Mutating a minibinder against a PAS domain-containing protein

The target is a PAS domain-containing protein from Rhodospirillales, possibly a single domain of it.

Target sequence: MDGRAVNGIWADLDYNFVVVEPDEVLSVRTAGFLDHCRNVQGDRPFPRWSDFKLHNLANEVIPYTAVVDVAHQPTAFTYRFWGTGHTEIKGVDMTGKRVAEITASELARIGVRQYQMILAQGRPLVFLHTLKHYGAWKDHIQVSGRVPFSEDGRTIDKIVSYSNYDEDRLAWSEIYHSLLTPERAQVAQR

Starting binder sequence: MSLTERIARILDGDDDGSGQTPDQRTRAAVALVRFQLGATREQVEAAYRMTRDELLAEVRRLEQ

The two are predicted to dock like this:
Amino acid sequence: MDGRAVNGIWADLDYNFVVVEPDEVLSVRTAGFLDHCRNVQGDRPFPRWSDFKLHNLANEVIPYTAVVDVAHQPTAFTYRFWGTGHTEIKGVDMTGKRVAEITASELARIGVRQYQMILAQGRPLVFLHTLKHYGAWKDHIQVSGRVPFSEDGRTIDKIVSYSNYDEDRLAWSEIYHSLLTPERAQVAQR
Amino acid sequence: MSLTERIARILDGDDDGSGQTPDQRTRAAVALVRFQLGATREQVEAAYRMTRDELLAEVRRLEQ
């Protein structure tokens, strides 16, 4: 047995995140995404979706962008846009699905928590995700910048996110794909 | 807030997204240092054996 864990065990054991302030970000792509949203915002309390054009982002940023619609009372987050890079790395197209429906329940809960933090603080935040495999000498890093949008300047109605993977994007892809492989769960139960 | 101050908050569990265990907090702190400043394998492995104060002193040194 090569130490391949049940998918949920890996995600539950060593998946974490910390909040990084937007002005602490050194990544050119992440900083560029945040700066673009700030430019769209101008003097308004929030950038407006009607002023935002995904194709104005850098070509290397667009595939790793996601947009959620925000419902209130009750709060819900539904993917309006799911970049093709997300589909490649994560093995799933979440377009039209709720964040709460992400296959691994811990990932869904963390995602909902982060979007709720954006609602509570009413400003952009950056989330540094860490995940460690057994035997790995370092955590694999994924950094997501999340920016609240509002058409009326009061109620957040969308959150636009960009995710940057570190040099280990293939490892992230393997991790996410392993979480979707029912054959391993079916074999273990047989 | 400086990187050193951010690392201290992560290690103490004072940030909104900090890990649930002291080990998770240490790994998150090391990941942030790697993301912001870079780190070799030897630096990362040594950092996992440092106390809180040793790690903060090392982060201050690297910021210089």

All structures and shifts in binding here are computed predictions, and none has been checked by experiment.

1. The first variant changes the binder from Q to E at position 20 and A to Y at position 31. Q20, in a loop, has no lasting contact with the target, while A31, on helix 2, rests against target I141. The pair is predicted to impair binding severely, and no reliable bound arrangement emerges. A tyrosine may be too large for the space beside I141, although the added charge at position 20 could also contribute. The starting design is kept.

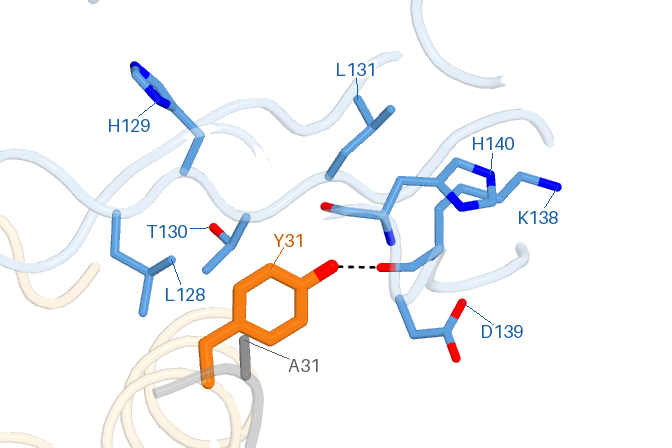
A to Y at position 31 near target L128, T130 and D139, with the old side chain gray, the new one orange and target residues blue. In every panel, a dashed line is a polar contact in that particular model; the discussion ignores those that don't recur across predictions.

2. The mutation is Q to E at position 24, on helix 2, where the glutamine only grazes target N16. Predicted binding is essentially unchanged, and the mutation is not carried forward. The new glutamate lies near target D14, another negative charge. Elsewhere, binder R34 gains a salt bridge to target E167 and binder I10 loses its contact with target V18, so gains and losses may cancel.

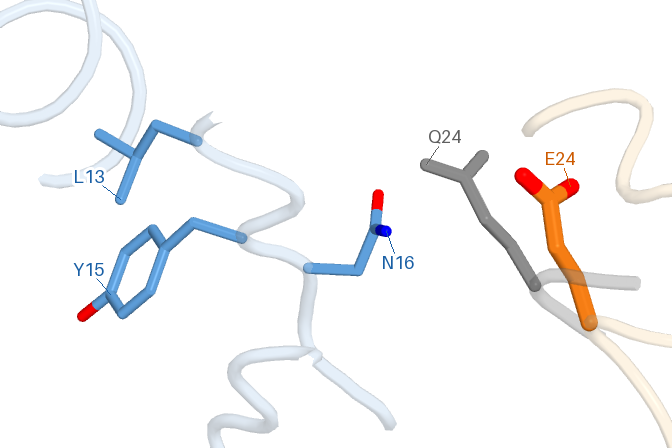
Q to E at position 24, with target L13, Y15 and N16.

3. This variant combines D to S at position 15 with A to F at position 31. The binder's loop residue D15 brushes target V18 and V19, and A31 sits against target I141. A large impairment of binding is predicted, so both mutations are dropped. The binder cannot be placed with confidence. Both aromatic replacements of A31 give this result, which suggests a tight space, though neither is tested alone.

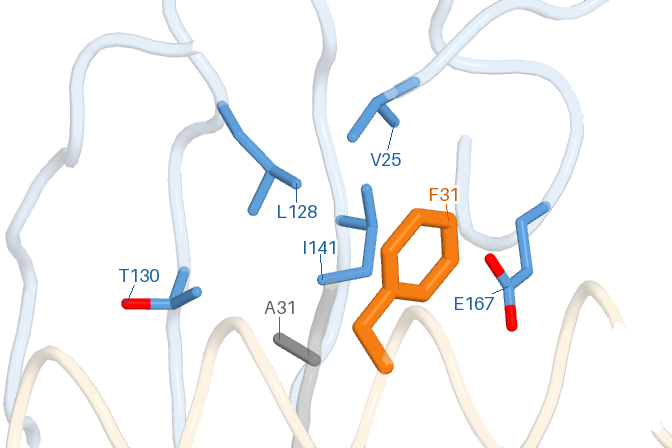
A to F at position 31, with target L128, T130 and I141.

4. Three mutations come together: G to E at position 17, F to Y at position 35 and Q to M at position 36. Loop residue G17 skims target N16, F17, V18 and R113. On helix 2, F35 lies against target S27, L128 and V143, while Q36 touches target L26 and hydrogen bonds to the backbone of target E24. The set is predicted to improve binding and gives the best design so far. Binder E17 forms a salt bridge and a backbone hydrogen bond with target R113 and meets target F17 and M117. Y35 sits among target L128, I141 and V143 and hydrogen bonds to the L26 backbone, while M36 leans on target E24. The new polar bonds plausibly help, but the gain cannot be assigned to one mutation.

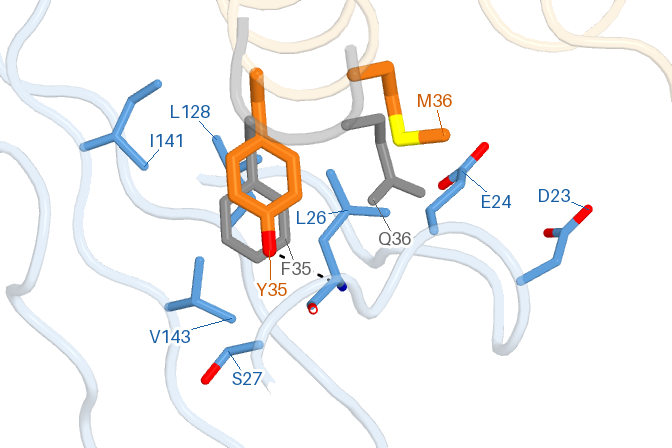
F to Y at position 35 and Q to M at position 36, with target E24, L26, L128, I141 and V143.

5. Next is T to D at position 40, a loop site at the edge of target W137. The prediction shows no real change in binding, and T40 stays. The aspartate makes the same glancing contact, so this position probably contributes little to the interface.

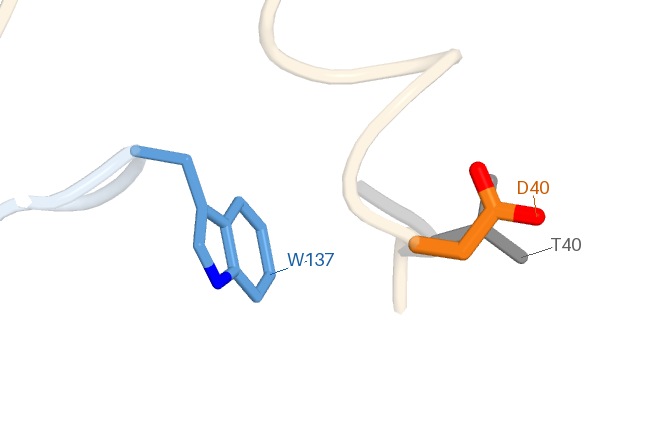
T to D at position 40, with target W137.

6. The variant carries R to E at position 27. This helix 2 arginine forms salt bridges with target D14 and D139 and lies against target K132. Reversing its charge is predicted to impair binding greatly, and R27 is retained. The glutamate finds hydrogen bonds to target T130 and the K132 backbone, but sits close to both aspartates. Binder E17 also loses its salt bridge to target R113. Replacing attraction with repulsion at the aspartates is the likely main cost.

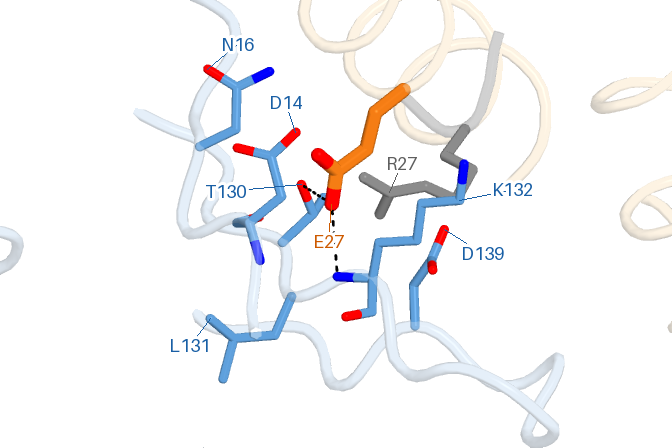
R to E at position 27, with target D14, T130, K132 and D139.

7. Here Q to E at position 24 is paired with R to P at position 41. In the best design so far, Q24 hydrogen bonds to target D14, and R41, on helix 3, rests on target W137. Together they are predicted to impair binding sharply, and neither is kept. There is no dependable complex to inspect. Proline is the likelier cause, since it removes a long side chain and can distort a helix, and the glutamate was neutral alone, albeit in the starting design.

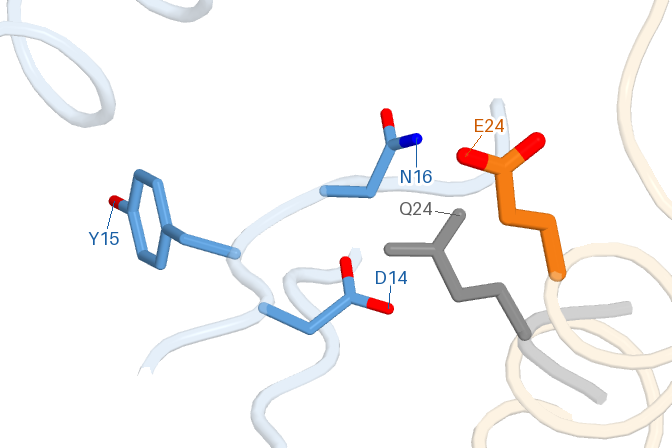
Q to E at position 24, with target D14, Y15 and N16.

8. On helix 1, the mutation is R to Y at position 6. The arginine makes salt bridges with target E21 and E24 and hydrogen bonds to the backbone of target V19. Binding is predicted to be impaired, so R6 remains. The tyrosine hardly reaches these residues, and a neutral ring presumably cannot replace a flexible positive side chain at this acidic patch.

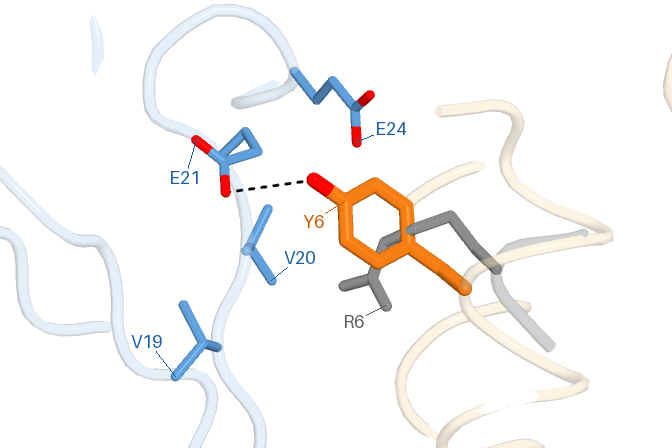
R to Y at position 6, with target V19, E21 and E24.

9. Two helix 2 residues change: L to K at position 32 and Y to H at position 35. L32 touches target E24, while Y35 contacts target L128, I141 and V143 and bonds to the L26 backbone. The variant is predicted to impair binding and is set aside. K32 gains a salt bridge with target E24, but H35 keeps only the L128 contact. The smaller, more polar ring probably fills this hydrophobic patch poorly, though the lysine may carry its own cost.

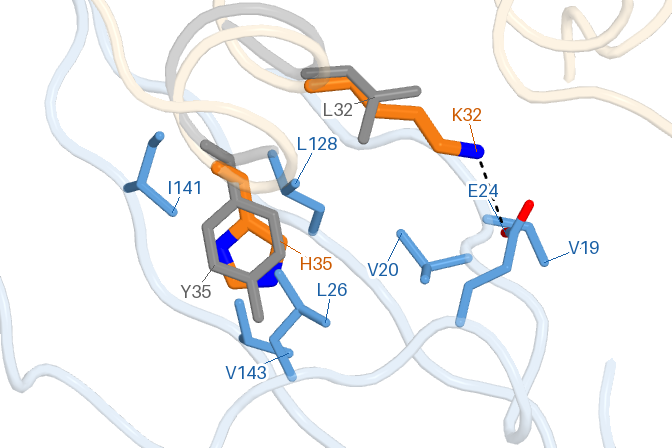
L to K at position 32 and Y to H at position 35, with target E24, L26, L128, I141 and V143.

10. This variant has I to Y at position 10, R to Q at position 34 and R to V at position 41. I10, on helix 1, meets target V18, and R41 meets target W137. R34, on helix 2, lies along target K138 and I141, bonds to the D139 backbone and pairs with E167. The combination is predicted to impair binding heavily and is discarded. No trustworthy bound structure results. Three separate contact sites change at once, so the responsible mutation cannot be identified.

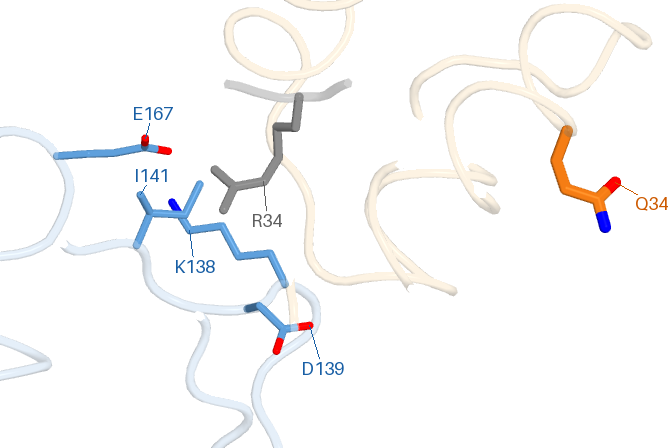
R to Q at position 34, overlaid on the earlier design's pose, with target K138, D139, I141 and E167.

11. The mutations are Q to H at position 20 and E to F at position 58. Q20 now touches target N16 and hydrogen bonds to the backbone of target F17, whereas E58, on helix 4, has no stable target contact. The prediction is improved binding, and this becomes the best design so far. H20 preserves the glutamine's contacts, and F58 stays off the interface. Binder S18 and Q24 gain hydrogen bonds to the target's F17 backbone and N16, respectively, while binder E17 loses its F17 contact and R113 salt bridge. The loop may settle more favorably, but neither mutation is isolated.

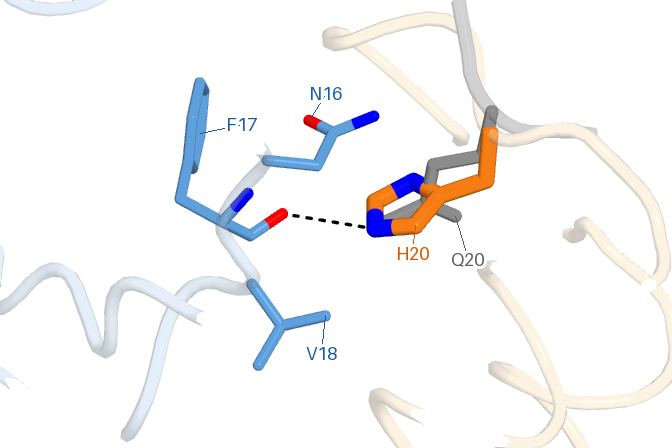
Q to H at position 20, with target N16, F17 and V18.

12. The change is T to V at position 26, a helix 2 site without a persistent target contact. It is predicted to improve binding and is carried forward. Valine does not engage the target either, so direct contacts do not explain the result. Binder E17 regains its salt bridge with target R113, and binder S18 loses its bond to the target F17 backbone. An effect on the binder's own packing is possible.

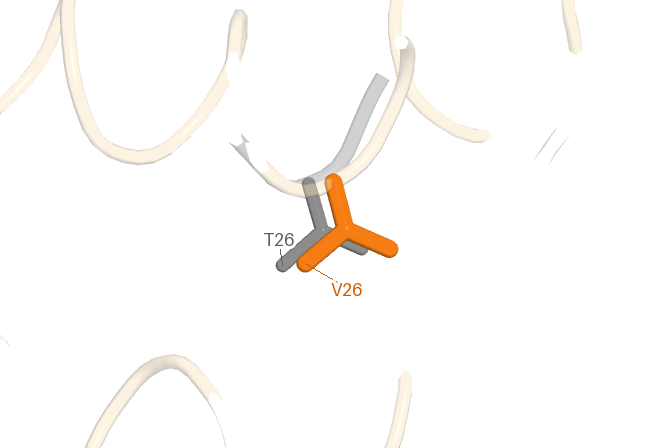
T to V at position 26, with no target residue near enough to draw.

13. The variant restores a starting residue, E to G at position 17. The glutamate holds target R113 through a salt bridge and a backbone hydrogen bond, and touches target M117. Reverting it is predicted to impair binding strongly, so E17 stays. Glycine merely skims target F17 and R113, and neighboring binder S18 loses its backbone hydrogen bond with target R109. This single mutation supports a role for E17, probably through both its contacts and a loop that is less flexible than with glycine.

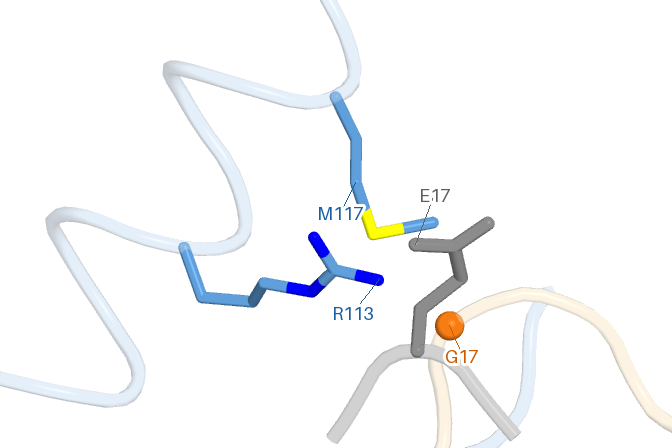
E to G at position 17, with target R113 and M117.

14. This set comprises S to A at position 18, D to R at position 23 and Y to F at position 35. Loop residue S18 hydrogen bonds with target N16 and R109 and touches F17. D23, on helix 2, sits near the like charge of target D14. Y35 contacts target L26, L128 and V143 and bonds to the L26 backbone. Impaired binding is predicted, and none is adopted. A18 still contacts target N16 and F17, and R23 finds no steady partner. F35 lies against target V20 and L128 without the backbone bond, and binder I10 and A31 lose their hydrophobic contacts. The missing hydroxyls at positions 18 and 35 may matter, but their effects cannot be separated from that of R23.

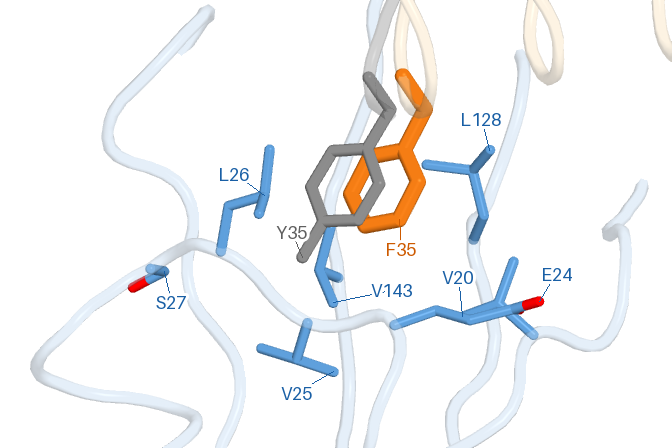
Y to F at position 35, with target V20, L26, L128 and V143.

15. The variant makes R to H at position 6, A to L at position 28 and L to M at position 32. R6 pairs with target E24 and bonds to the V19 backbone. On helix 2, A28 lightly contacts target V18 and T130, and L32 grazes target V20 and L128. These mutations are predicted to impair binding by a wide margin and are not kept. H6 hydrogen bonds to target E24 but forms no salt bridge. L28 presses on target N16, F17, V18 and T130, and M32 on V20. Meanwhile, binder E17 and S18 lose hydrogen bonds to target R113 and N16. The larger leucine may displace that loop, adding to the cost of losing R6.

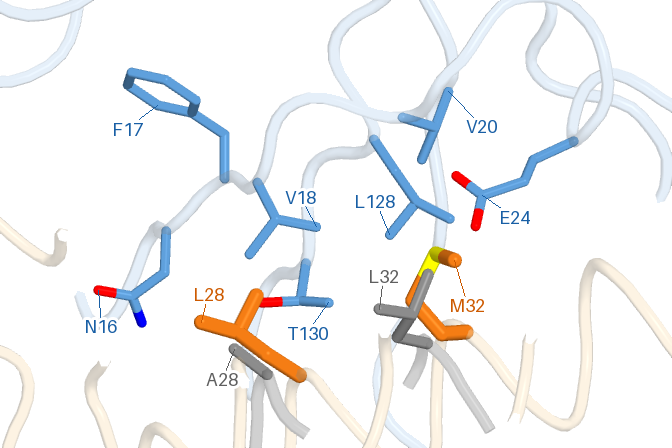
A to L at position 28 and L to M at position 32, with target N16, F17, V18, V20 and T130.

The best design overall is variant 12, which is predicted to bind far better than the start. It carries G to E at position 17, Q to H at position 20, T to V at position 26, F to Y at position 35, Q to M at position 36 and E to F at position 58.

Final binder sequence: MSLTERIARILDGDDDESGHTPDQRVRAAVALVRYMLGATREQVEAAYRMTRDELLAFVRRLEQ

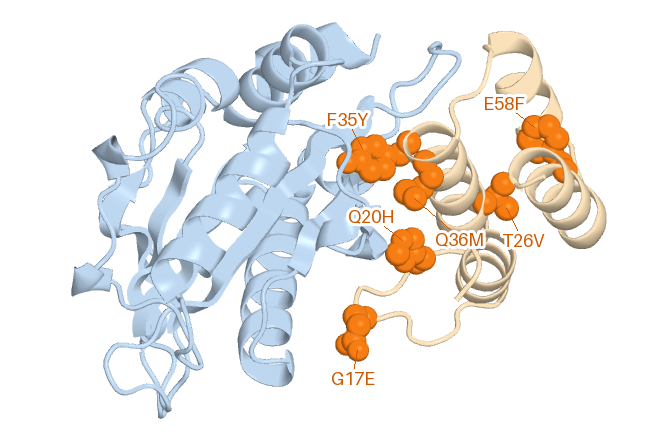
The whole final complex, with the target pale blue, the binder pale orange and the side chains that differ from the start as orange spheres.

The predictions most clearly favor matched charges at three binder positions, each tested by a single mutation: arginine at 27 for target D14 and D139, arginine at 6 for the acidic patch around target E24, and glutamate at 17 for target R113. Evidence from combined mutations also favors tyrosine at 35, whose ring covers target L128 and V143 while its hydroxyl can reach the L26 backbone. With the same caution, it favors small residues at 28 and 31, and keeping I10, S18, R34 and R41 against target V18, N16, I141 and W137, respectively. Valine at 26 is favored despite lying off the interface, while H20, M36 and F58 are supported only as members of groups.

The changes to avoid, on these predictions, are a negative charge at 27, loss of the positive charge at 6 and glycine at 17, and probably also aromatic bulk at 31 and proline at 41. A new salt bridge or extra packing need not improve predicted binding when established contacts are lost along with it.